# Reading a nanobody interface on a DUF86 domain protein

## The sequences and the site

The target is a DUF86 domain-containing protein from Micrococcales; the sequence shown may be one domain of it.

Target: MSEDRSSPSEVVEALRRALAQCQHITGVGQSRFMSEDLDGQVLRLAGERLIITVQAALDDLSMPFLDANADLPFHLVRGMRNRLAHGYDDIDPAIVWATLAGRLPDFIVEVTRRLEVQS

The binder is a nanobody, a single antibody domain that makes contact through three loops, CDR1, CDR2 and CDR3.

Starting design: QVQLVESGGGLVQAGGSLRLSCGASGTILEILLWGWYRQASGKQRELVASITFDGTTKYADSVKGRFTISRDNAKNTVYLQMNSLKPEDTAVYYCKAYIISRDELNPYWGQGTQVTVSS

A model of the two together, with the target as the first chain:
Amino acid sequence: MSEDRSSPSEVVEALRRALAQCQHITGVGQSRFMSEDLDGQVLRLAGERLIITVQAALDDLSMPFLDANADLPFHLVRGMRNRLAHGYDDIDPAIVWATLAGRLPDFIVEVTRRLEVQS
Amino acid sequence: QVQLVESGGGLVQAGGSLRLSCGASGTILEILLWGWYRQASGKQRELVASITFDGTTKYADSVKGRFTISRDNAKNTVYLQMNSLKPEDTAVYYCKAYIISRDELNPYWGQGTQVTVSS
């Protein structure tokens, strides 16, 4: 029972940690993130891992919450996570960057806001 | 069940222009990246241009300044405006898209359209 699902406040905290990590990764700039050396490879792996971590937190959200907030792009994170889980090809780094630099931070802020208002 | 269909290819004299289009149909939640590739007879397929959902573009050096990629999200369509065409631009042009269809992000390819540039 206690390990079946994180509470809404635990989801908020996980999402806030992920937001901070996202901002740290994108803070290096797009050129550094895209570089073909080992530093760039590590940054892209970290970004992909962060997407997986965010989806894991979202998996603890209730179905009523998801249904009521279907206007938010949950499909973006889930679609990317599922592609990463199947593992045949890397996701194009340009997609990962655009997600981390814009769409994912905005999404996290709005999900967090809605969870705090509705709790 | 997602399909990409290219159009706009044909025969043109050197120095001329063509505009290629590629439309996506089927169950589409979001298109995260469009790409145009080309394959000349006896050569490997190469990236020509790409555009991400945040609007960021990338071009092969051989077409930079002559070709322009753009997208119309309302129509699920990507365009390639090709100006100052050269005989070496002769190839089959393919569109590619990374699309979230249901719950997964996948790449899709069109069938190709022939572009022939005569001297």
């Amino acid at each position: 029972m206690s390990e079946d699902r994180s509470s809404p406040s635990e989801v908020v905290e996980a999402l806030r940690r992920a937001l901070a990590q996202c901002q740290h990764i994108t803070g290096v700039g797009q050129s550094r993130f895209m570089s073909e050396d080992l530093d760039g490879q590590v940054l892209r792996l970290a970004g992909e891992r962060l997407i997986i971590t965010v989806q894991a937190a979202l998996d603890d959200l209730s179905m009523p919450f998801l249904d009521a907030n279907a206007d938010l792009p949950f499909h973006l994170v889930r679609g990317m996570r599922n592609r990463l889980a199947h593992g045949y090809d890397d996701i194009d780094p340009a997609i990962v960057w655009a997600t981390l630099a814009g769409r994912l931070p905005d999404f996290i802020v709005e999900v967090t806001r809605r969870l705090e208002v509705q709790s | 069940q997602v399909q990409l269909v290219e159009s706009g290819g044909g025969l043109v004299q050197a120095g001329g222009s063509l505009r290629l289009s590629c439309g996506a149909s089927g169950t589409i939640l979001e298109i995260l990246l469009w790409g145009w590739y080309r394959q000349a007879s006896g050569k490997q397929r190469e990236l020509v241009a790409s555009i991400t959902f945040d609007g960021t573009t990338k071009y092969a050096d051989s077409v930079k300044g002559r070709f322009t990629i753009s997208r119309d999200n309302a129509k699920n369509t990507v365009y390639l405006q090709m100006n100052s065409l050269k005989p070496e631009d002769t190839a089959v042009y393919y569109c590619k898209a990374y699309i979230i269809s249901r719950d997964e992000l996948n790449p899709y390819w069109g069938q190709g359209t022939q572009v022939t540039v005569s001297s």

Residues are numbered sequentially along each chain, not by an antibody scheme. The structures, and every effect described below, come from a structure prediction model's view of the interface; none has been confirmed by experiment.

The target's site is made of two helical stretches, H75 to H86 and A94 to R103, with the loop residues D90, I91 and D92 between them in sequence. It mixes greasy patches (L76, I91, A94, I95, A98) with basic residues (R78, R83, R103) and an acidic one, D92. In the starting model, CDR1 lies over H75, L76, I95 and R103, CDR2 over A94, I95, A98 and R103, and CDR3 runs along the first helix and the loop. Each design below changes the working design, meaning the best one so far.

## CDR2 and CDR1 on the two helices

Is T52L, in the binder's CDR2, a favourable mutation for binding the target?

Yes, it is predicted to be favourable, and it becomes the working design. T52 packs on the target's A94; L52 packs on both A94 and I95. A larger, greasier side chain probably suits this nonpolar patch better. Nearby, the binder's Y98 gains contact with D92, while D54 gives up A98.

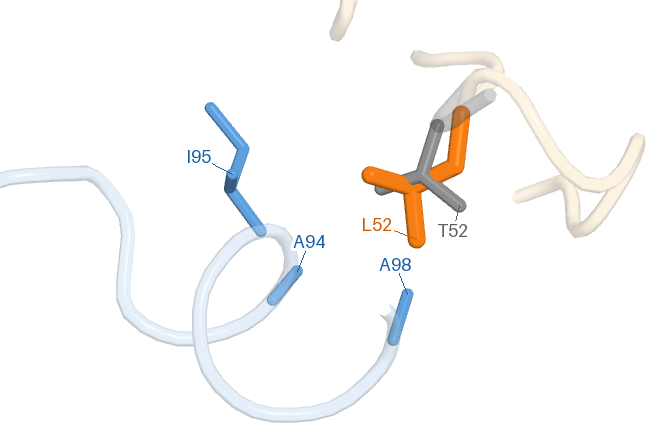
Close-up of T52L with the target's A94, I95 and A98; the old side chain is gray, the new one orange and the target's residues blue. These views use one predicted model apiece and draw its polar contacts as dashes; the description keeps to bonds found in a majority of the models.

Is binding lost with L29F, in CDR1?

Yes, predicted binding declines sharply, so L29 stays. L29 packs on the target's H75, but F29 keeps no steady contact with the target. The likely reason is size: the bulkier ring seems poorly accommodated here. In CDR3, E104 also loses its packing on N82 and R83.

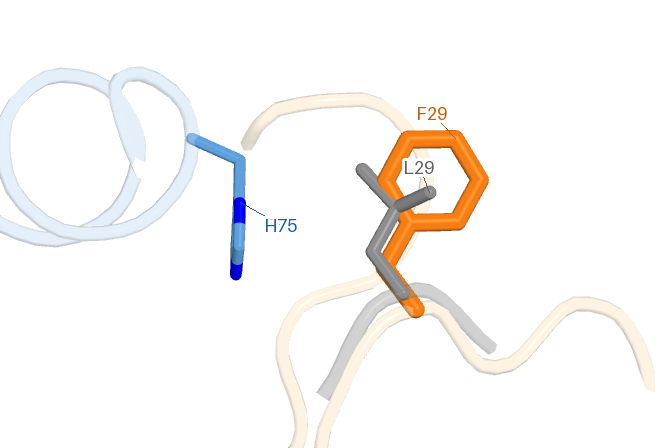
Close-up of L29F with the target's H75.

## CDR3 along the first helix

Gain, loss or no change from D103N, in CDR3?

A large loss, by prediction, and the working design is unchanged. D103 makes a hydrogen bond to the target's N82 through its backbone, and with N103 the model no longer settles on a trustworthy arrangement. The mutation removes a negative charge close to basic residues, which may matter, but the backbone contact alone does not explain the result.

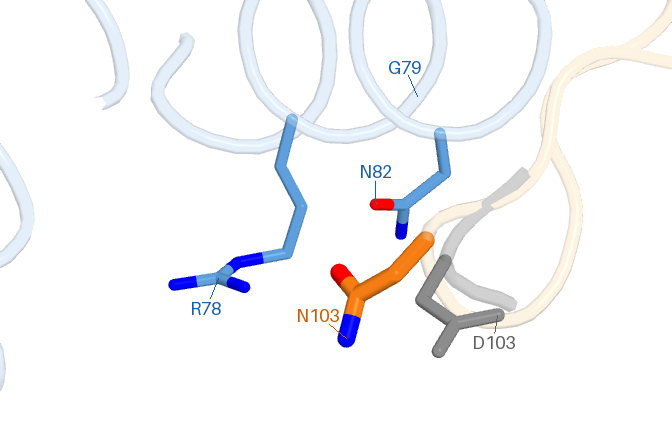
Close-up of D103N, laid onto the earlier design's pose, with the target's R78, G79 and N82.

Does L105I, also in CDR3, look favourable for binding the target?

No, it is predicted to be strongly unfavourable, and L105 is kept. L105 pairs backbone to backbone with the target's G79 and packs on I91. I105 packs on G79, M80 and R83 instead, losing both the pairing and I91. As both side chains are greasy and similar in size, shape is the likelier culprit. E104 and P107 also lose their contacts with R83.

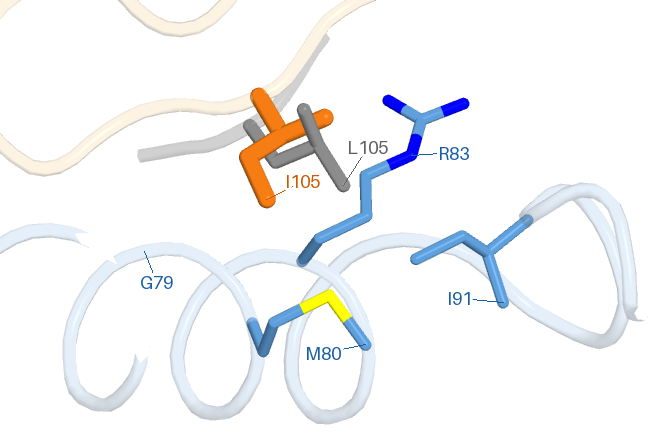
Close-up of L105I with the target's G79, M80, R83 and I91.

Is binding lost with P107T, near the end of CDR3?

No, predicted binding is about the same; with no gain, P107 stays in the working design. P107 packs on the target's R83, while T107 forms a hydrogen bond to it. The binder's N106 loses its own hydrogen bond to R83, and the backbone of L105 gains one. The contacts with R83 appear to be reshuffled, with little net effect.

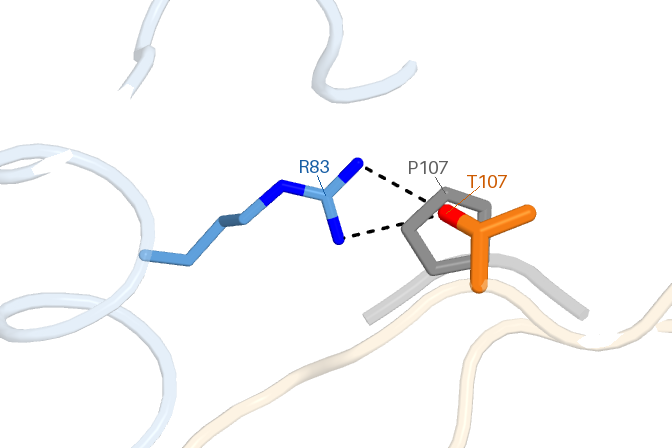
Close-up of P107T with the target's R83.

## Charged and greasy contacts from H75 to H86

Gain, loss or no change from E30V, in CDR1?

A large predicted loss, so E30 remains. E30 has a hydrogen bond to the target's H75 and a salt bridge with R103. Valine can make neither through its side chain, and the model gives no reliable placement for this design. Losing the negative charge opposite R103 is the probable cause.

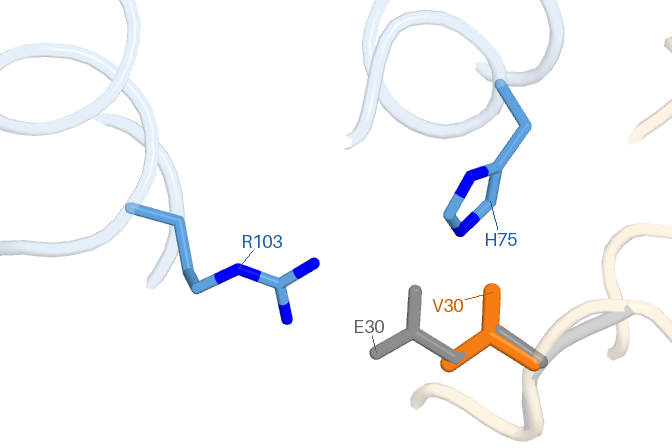
Close-up of E30V, laid onto the earlier design's pose, with the target's H75 and R103.

Would you call I100V, in CDR3, a favourable mutation?

No, it is predicted to be strongly unfavourable, and I100 stays. I100 packs on the target's H75 and L76; the smaller V100 reaches only H75, probably because it is too short to fill the space. The neighbouring L105 loses its backbone pairing with G79. D103 gains a salt bridge with R78, yet this does not rescue the prediction.

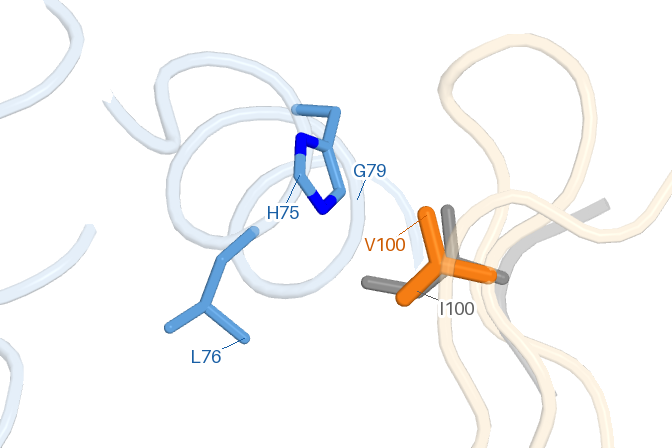
Close-up of I100V with the target's H75, L76 and G79.

Is binding lost with E104Q, in CDR3?

Yes, a steep decline is predicted, and E104 is retained. E104 packs on the target's N82 and R83 and has a hydrogen bond to H86. Q104 keeps only the packing on N82. The two side chains are nearly the same size, so the missing negative charge is the likely reason.

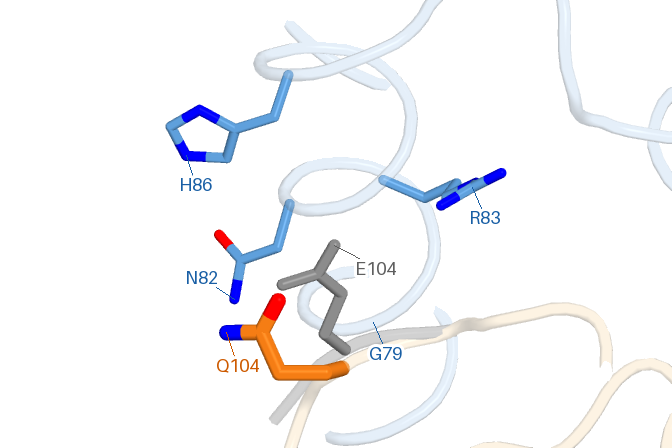
Close-up of E104Q with the target's G79, N82, R83 and H86.

## CDR2 beside the second helix

Gain, loss or no change from F53V, in CDR2?

A large loss, as modelled, leaving F53 in place. F53 packs on the target's A98 and R103; V53 loses A98 and has only a marginal contact with R103. A small side chain probably cannot cover the surface that the phenylalanine ring does.

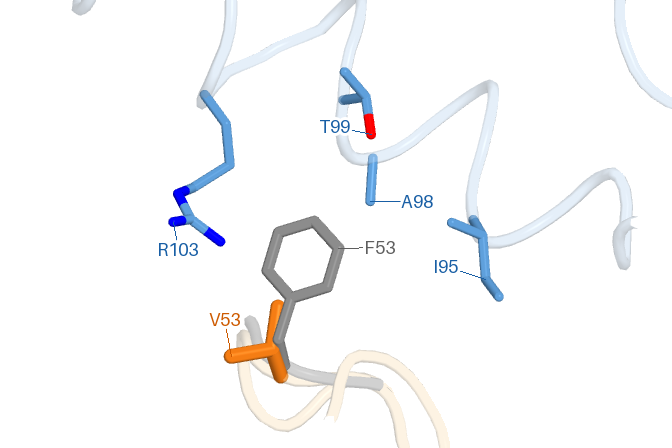
Close-up of F53V with the target's I95, A98, T99 and R103.

Is L52N favourable, at the CDR2 position that now carries leucine?

No, the prediction is strongly unfavourable, and L52 stays. L52 packs on the target's A94 and I95. With N52 the model cannot place the binder dependably. A polar amide is probably a poor match for this greasy patch.

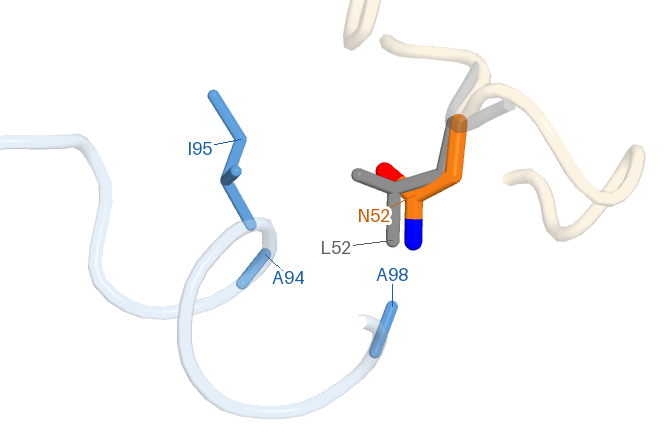
Close-up of L52N, laid onto the earlier design's pose, with the target's A94, I95 and A98.

## CDR1 from H75 to D92

Is binding preserved with L29W?

No, predicted binding falls sharply, and L29 is kept. W29 still packs on the target's H75, as L29 does, so the direct contact does not account for the drop. Elsewhere, L105 loses its backbone pairing with G79 and E104 loses R83. The large ring system may disturb the fit around it.

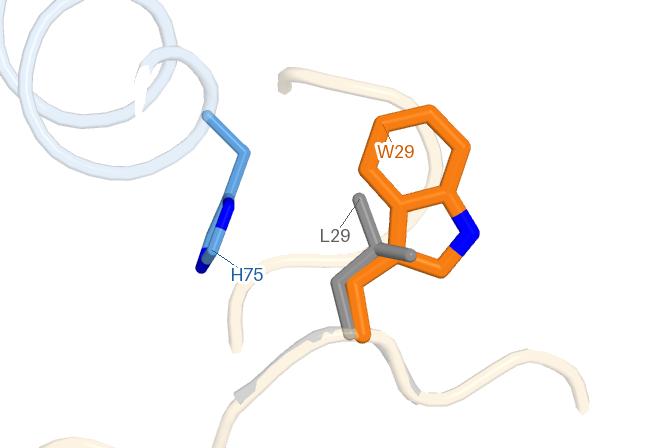
Close-up of L29W with the target's H75.

Gain, loss or no change from L32D, in CDR1?

A large loss is predicted, and L32 stays. L32 packs on the target's L76 and I95, two greasy residues. With D32 the model offers no dependable pose, and a negative charge facing that pair is the likely problem.

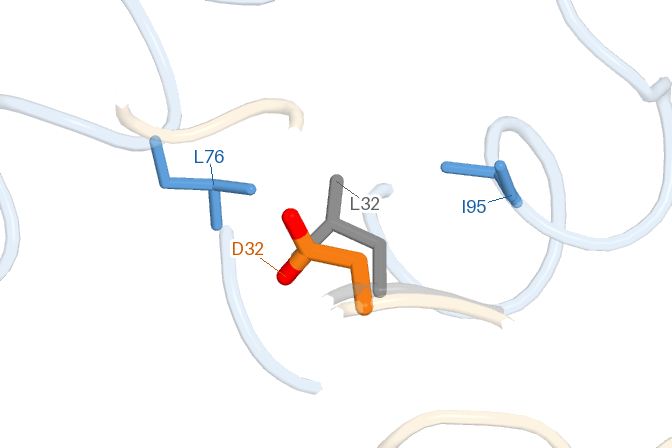
Close-up of L32D, laid onto the earlier design's pose, with the target's L76 and I95.

At the same position, is L32W a favourable mutation?

No, it too is predicted to be strongly unfavourable, so leucine remains. Tryptophan is not charged, but it is much larger than leucine. Again no trustworthy pose emerges, perhaps because there is too little room between the binder and L76 and I95.

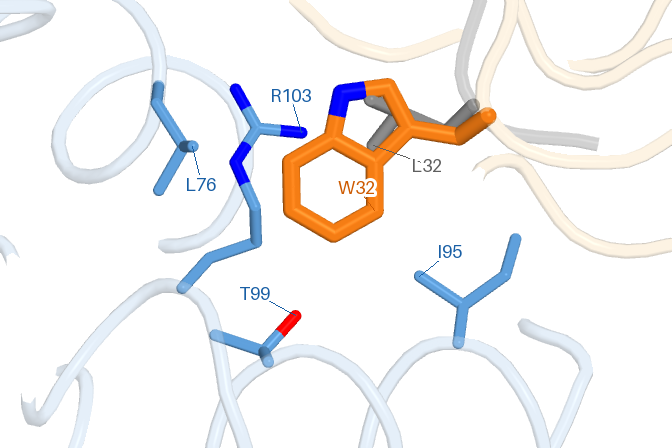
Close-up of L32W with the target's L76, I95, T99 and R103.

Is binding lost with L33K, the next residue along CDR1?

No, a gain is predicted, and K33 enters the working design. L33 packs on the target's D92 and I95. K33 keeps both contacts and adds a salt bridge with D92. Opposite charges probably explain the improvement, which comes even though L52 loses I95 and P107 loses R83.

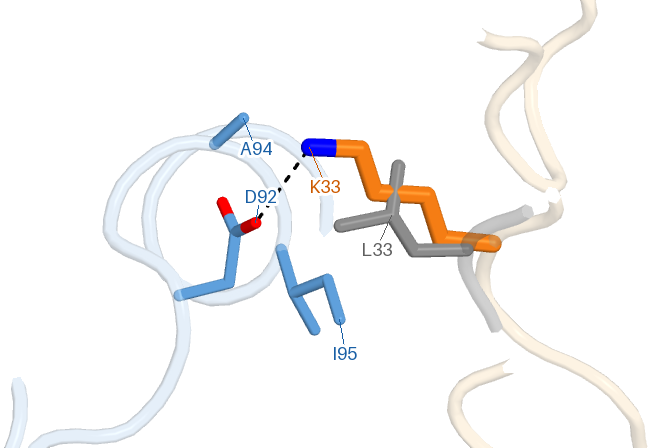
Close-up of L33K with the target's D92, A94 and I95.

Gain, loss or no change from E30L?

A large loss, according to the model, and E30 stays. L30 packs on the target's L76, but E30's hydrogen bond to H75 and salt bridge with R103 are gone. I100 also loses H75. The new greasy contact does not seem to make up for the missing charge.

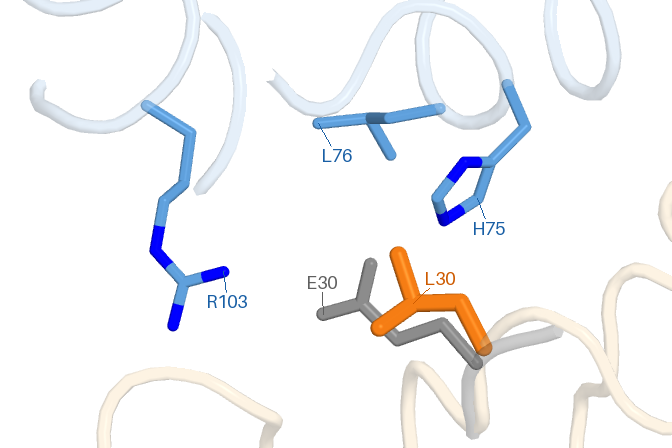
Close-up of E30L with the target's H75, L76 and R103.

## CDR2 and CDR3 from R103 to G79

Is F53L, back in CDR2, favourable for binding the target?

No, it is predicted to be strongly unfavourable, and F53 remains. L53 still packs on the target's R103 but loses A98. Leucine is greasy too, so the smaller size and missing aromatic ring are the likely reasons. In CDR3, Y98 loses D92 and L105 loses I91.

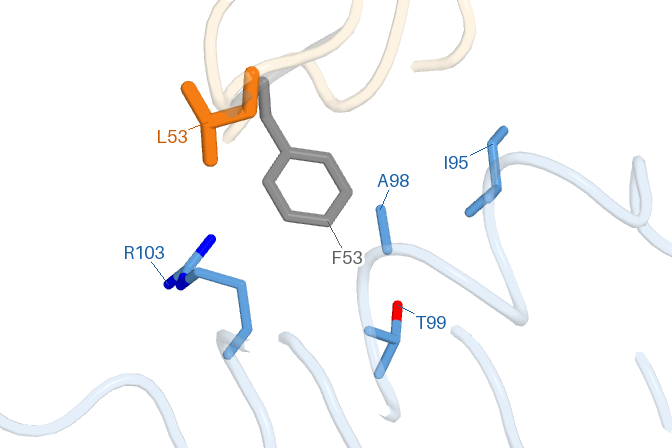
Close-up of F53L with the target's I95, A98, T99 and R103.

Does binding decline with Y98W, in CDR3?

No, it is predicted to improve, and W98 joins the working design. Y98 packs on the target's D92 and I95; W98 packs on those two and on R83 and I91. The larger aromatic surface probably accounts for the gain. D103 also picks up packing on R78, and L105 on M80.

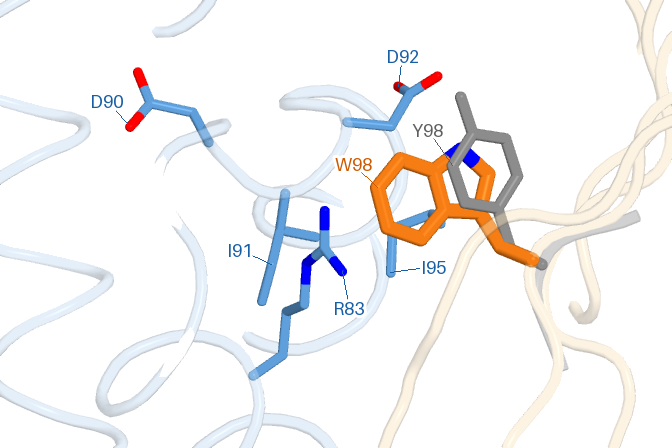
Close-up of Y98W with the target's R83, D90, I91, D92 and I95.

Gain, loss or no change from L105Y?

A large predicted loss, so L105 is kept. Y105 packs on the target's M80, R83 and I91, but its backbone now bonds to R83 instead of pairing with G79. W98 loses I91 and D92. The bulky ring probably displaces its neighbours.

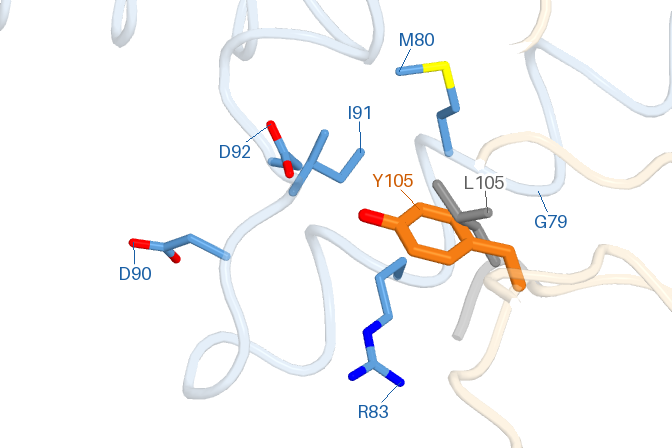
Close-up of L105Y with the target's G79, M80, R83, D90, I91 and D92.

## CDR1 over L76 and I95

Is L32I, a swap between two greasy residues of similar size, favourable?

No, it is predicted to be unfavourable, though less severely than the other mutations at this position, and L32 stays. I32 keeps the target's I95 but loses L76. The branched shape of isoleucine may not span both residues. D103 also loses its packing on R78.

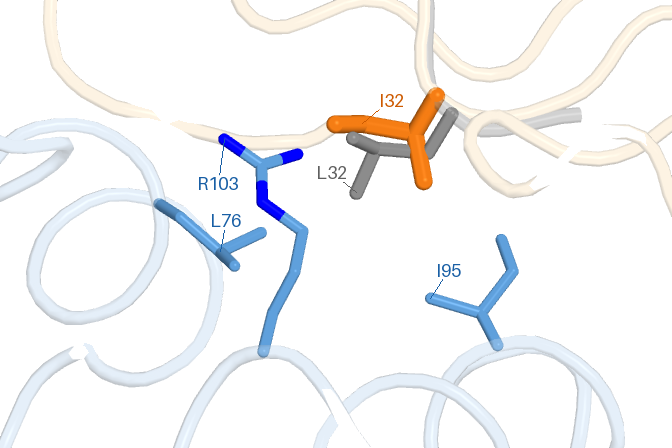
Close-up of L32I with the target's L76, I95 and R103.

## The final design

The best design overall carries T52L, L33K and Y98W. It is predicted to be far better than the start, with a confidently modelled interface.

Final design: QVQLVESGGGLVQAGGSLRLSCGASGTILEILKWGWYRQASGKQRELVASILFDGTTKYADSVKGRFTISRDNAKNTVYLQMNSLKPEDTAVYYCKAWIISRDELNPYWGQGTQVTVSS

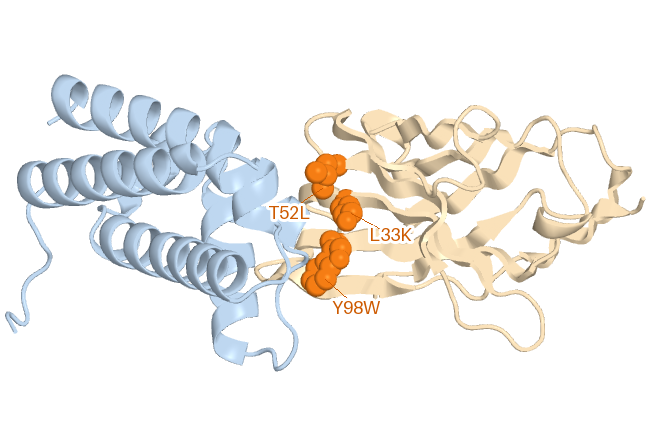
The whole final complex, with the target in pale blue, the binder in pale orange and the side chains that differ from the start as orange spheres.

## What this target wants from a binder

The predictions favor greasy side chains of the right size over the nonpolar patches. Leucine is preferred at 52, over A94 and I95, to both threonine and asparagine. At 32, over L76 and I95, leucine is favored over aspartate, tryptophan and isoleucine. Isoleucine at 100 outperforms valine, and leucine at 29 outperforms the larger aromatics.

They also favor matched charge. Position 30 wants glutamate facing H75 and R103, position 104 wants glutamate near R83 and H86, and position 33 gains from a lysine that meets D92. Aspartate at 103 is favored over asparagine, though its contacts leave the reason uncertain.

Broad aromatic rings are favored at two places: phenylalanine at 53, against A98 and R103, and tryptophan at 98, across R83, I91, D92 and I95. Size is no general virtue, since added bulk at 29, 32 and 105 is predicted to hurt. Leucine at 105 is best left alone; both replacements there lose the backbone pairing with G79. Position 107 looks more tolerant, with proline and threonine predicted to be about equal.

What to avoid, then, is removing the acidic side chains, putting polar or charged groups on the greasy patches, and trimming or enlarging side chains that already fit.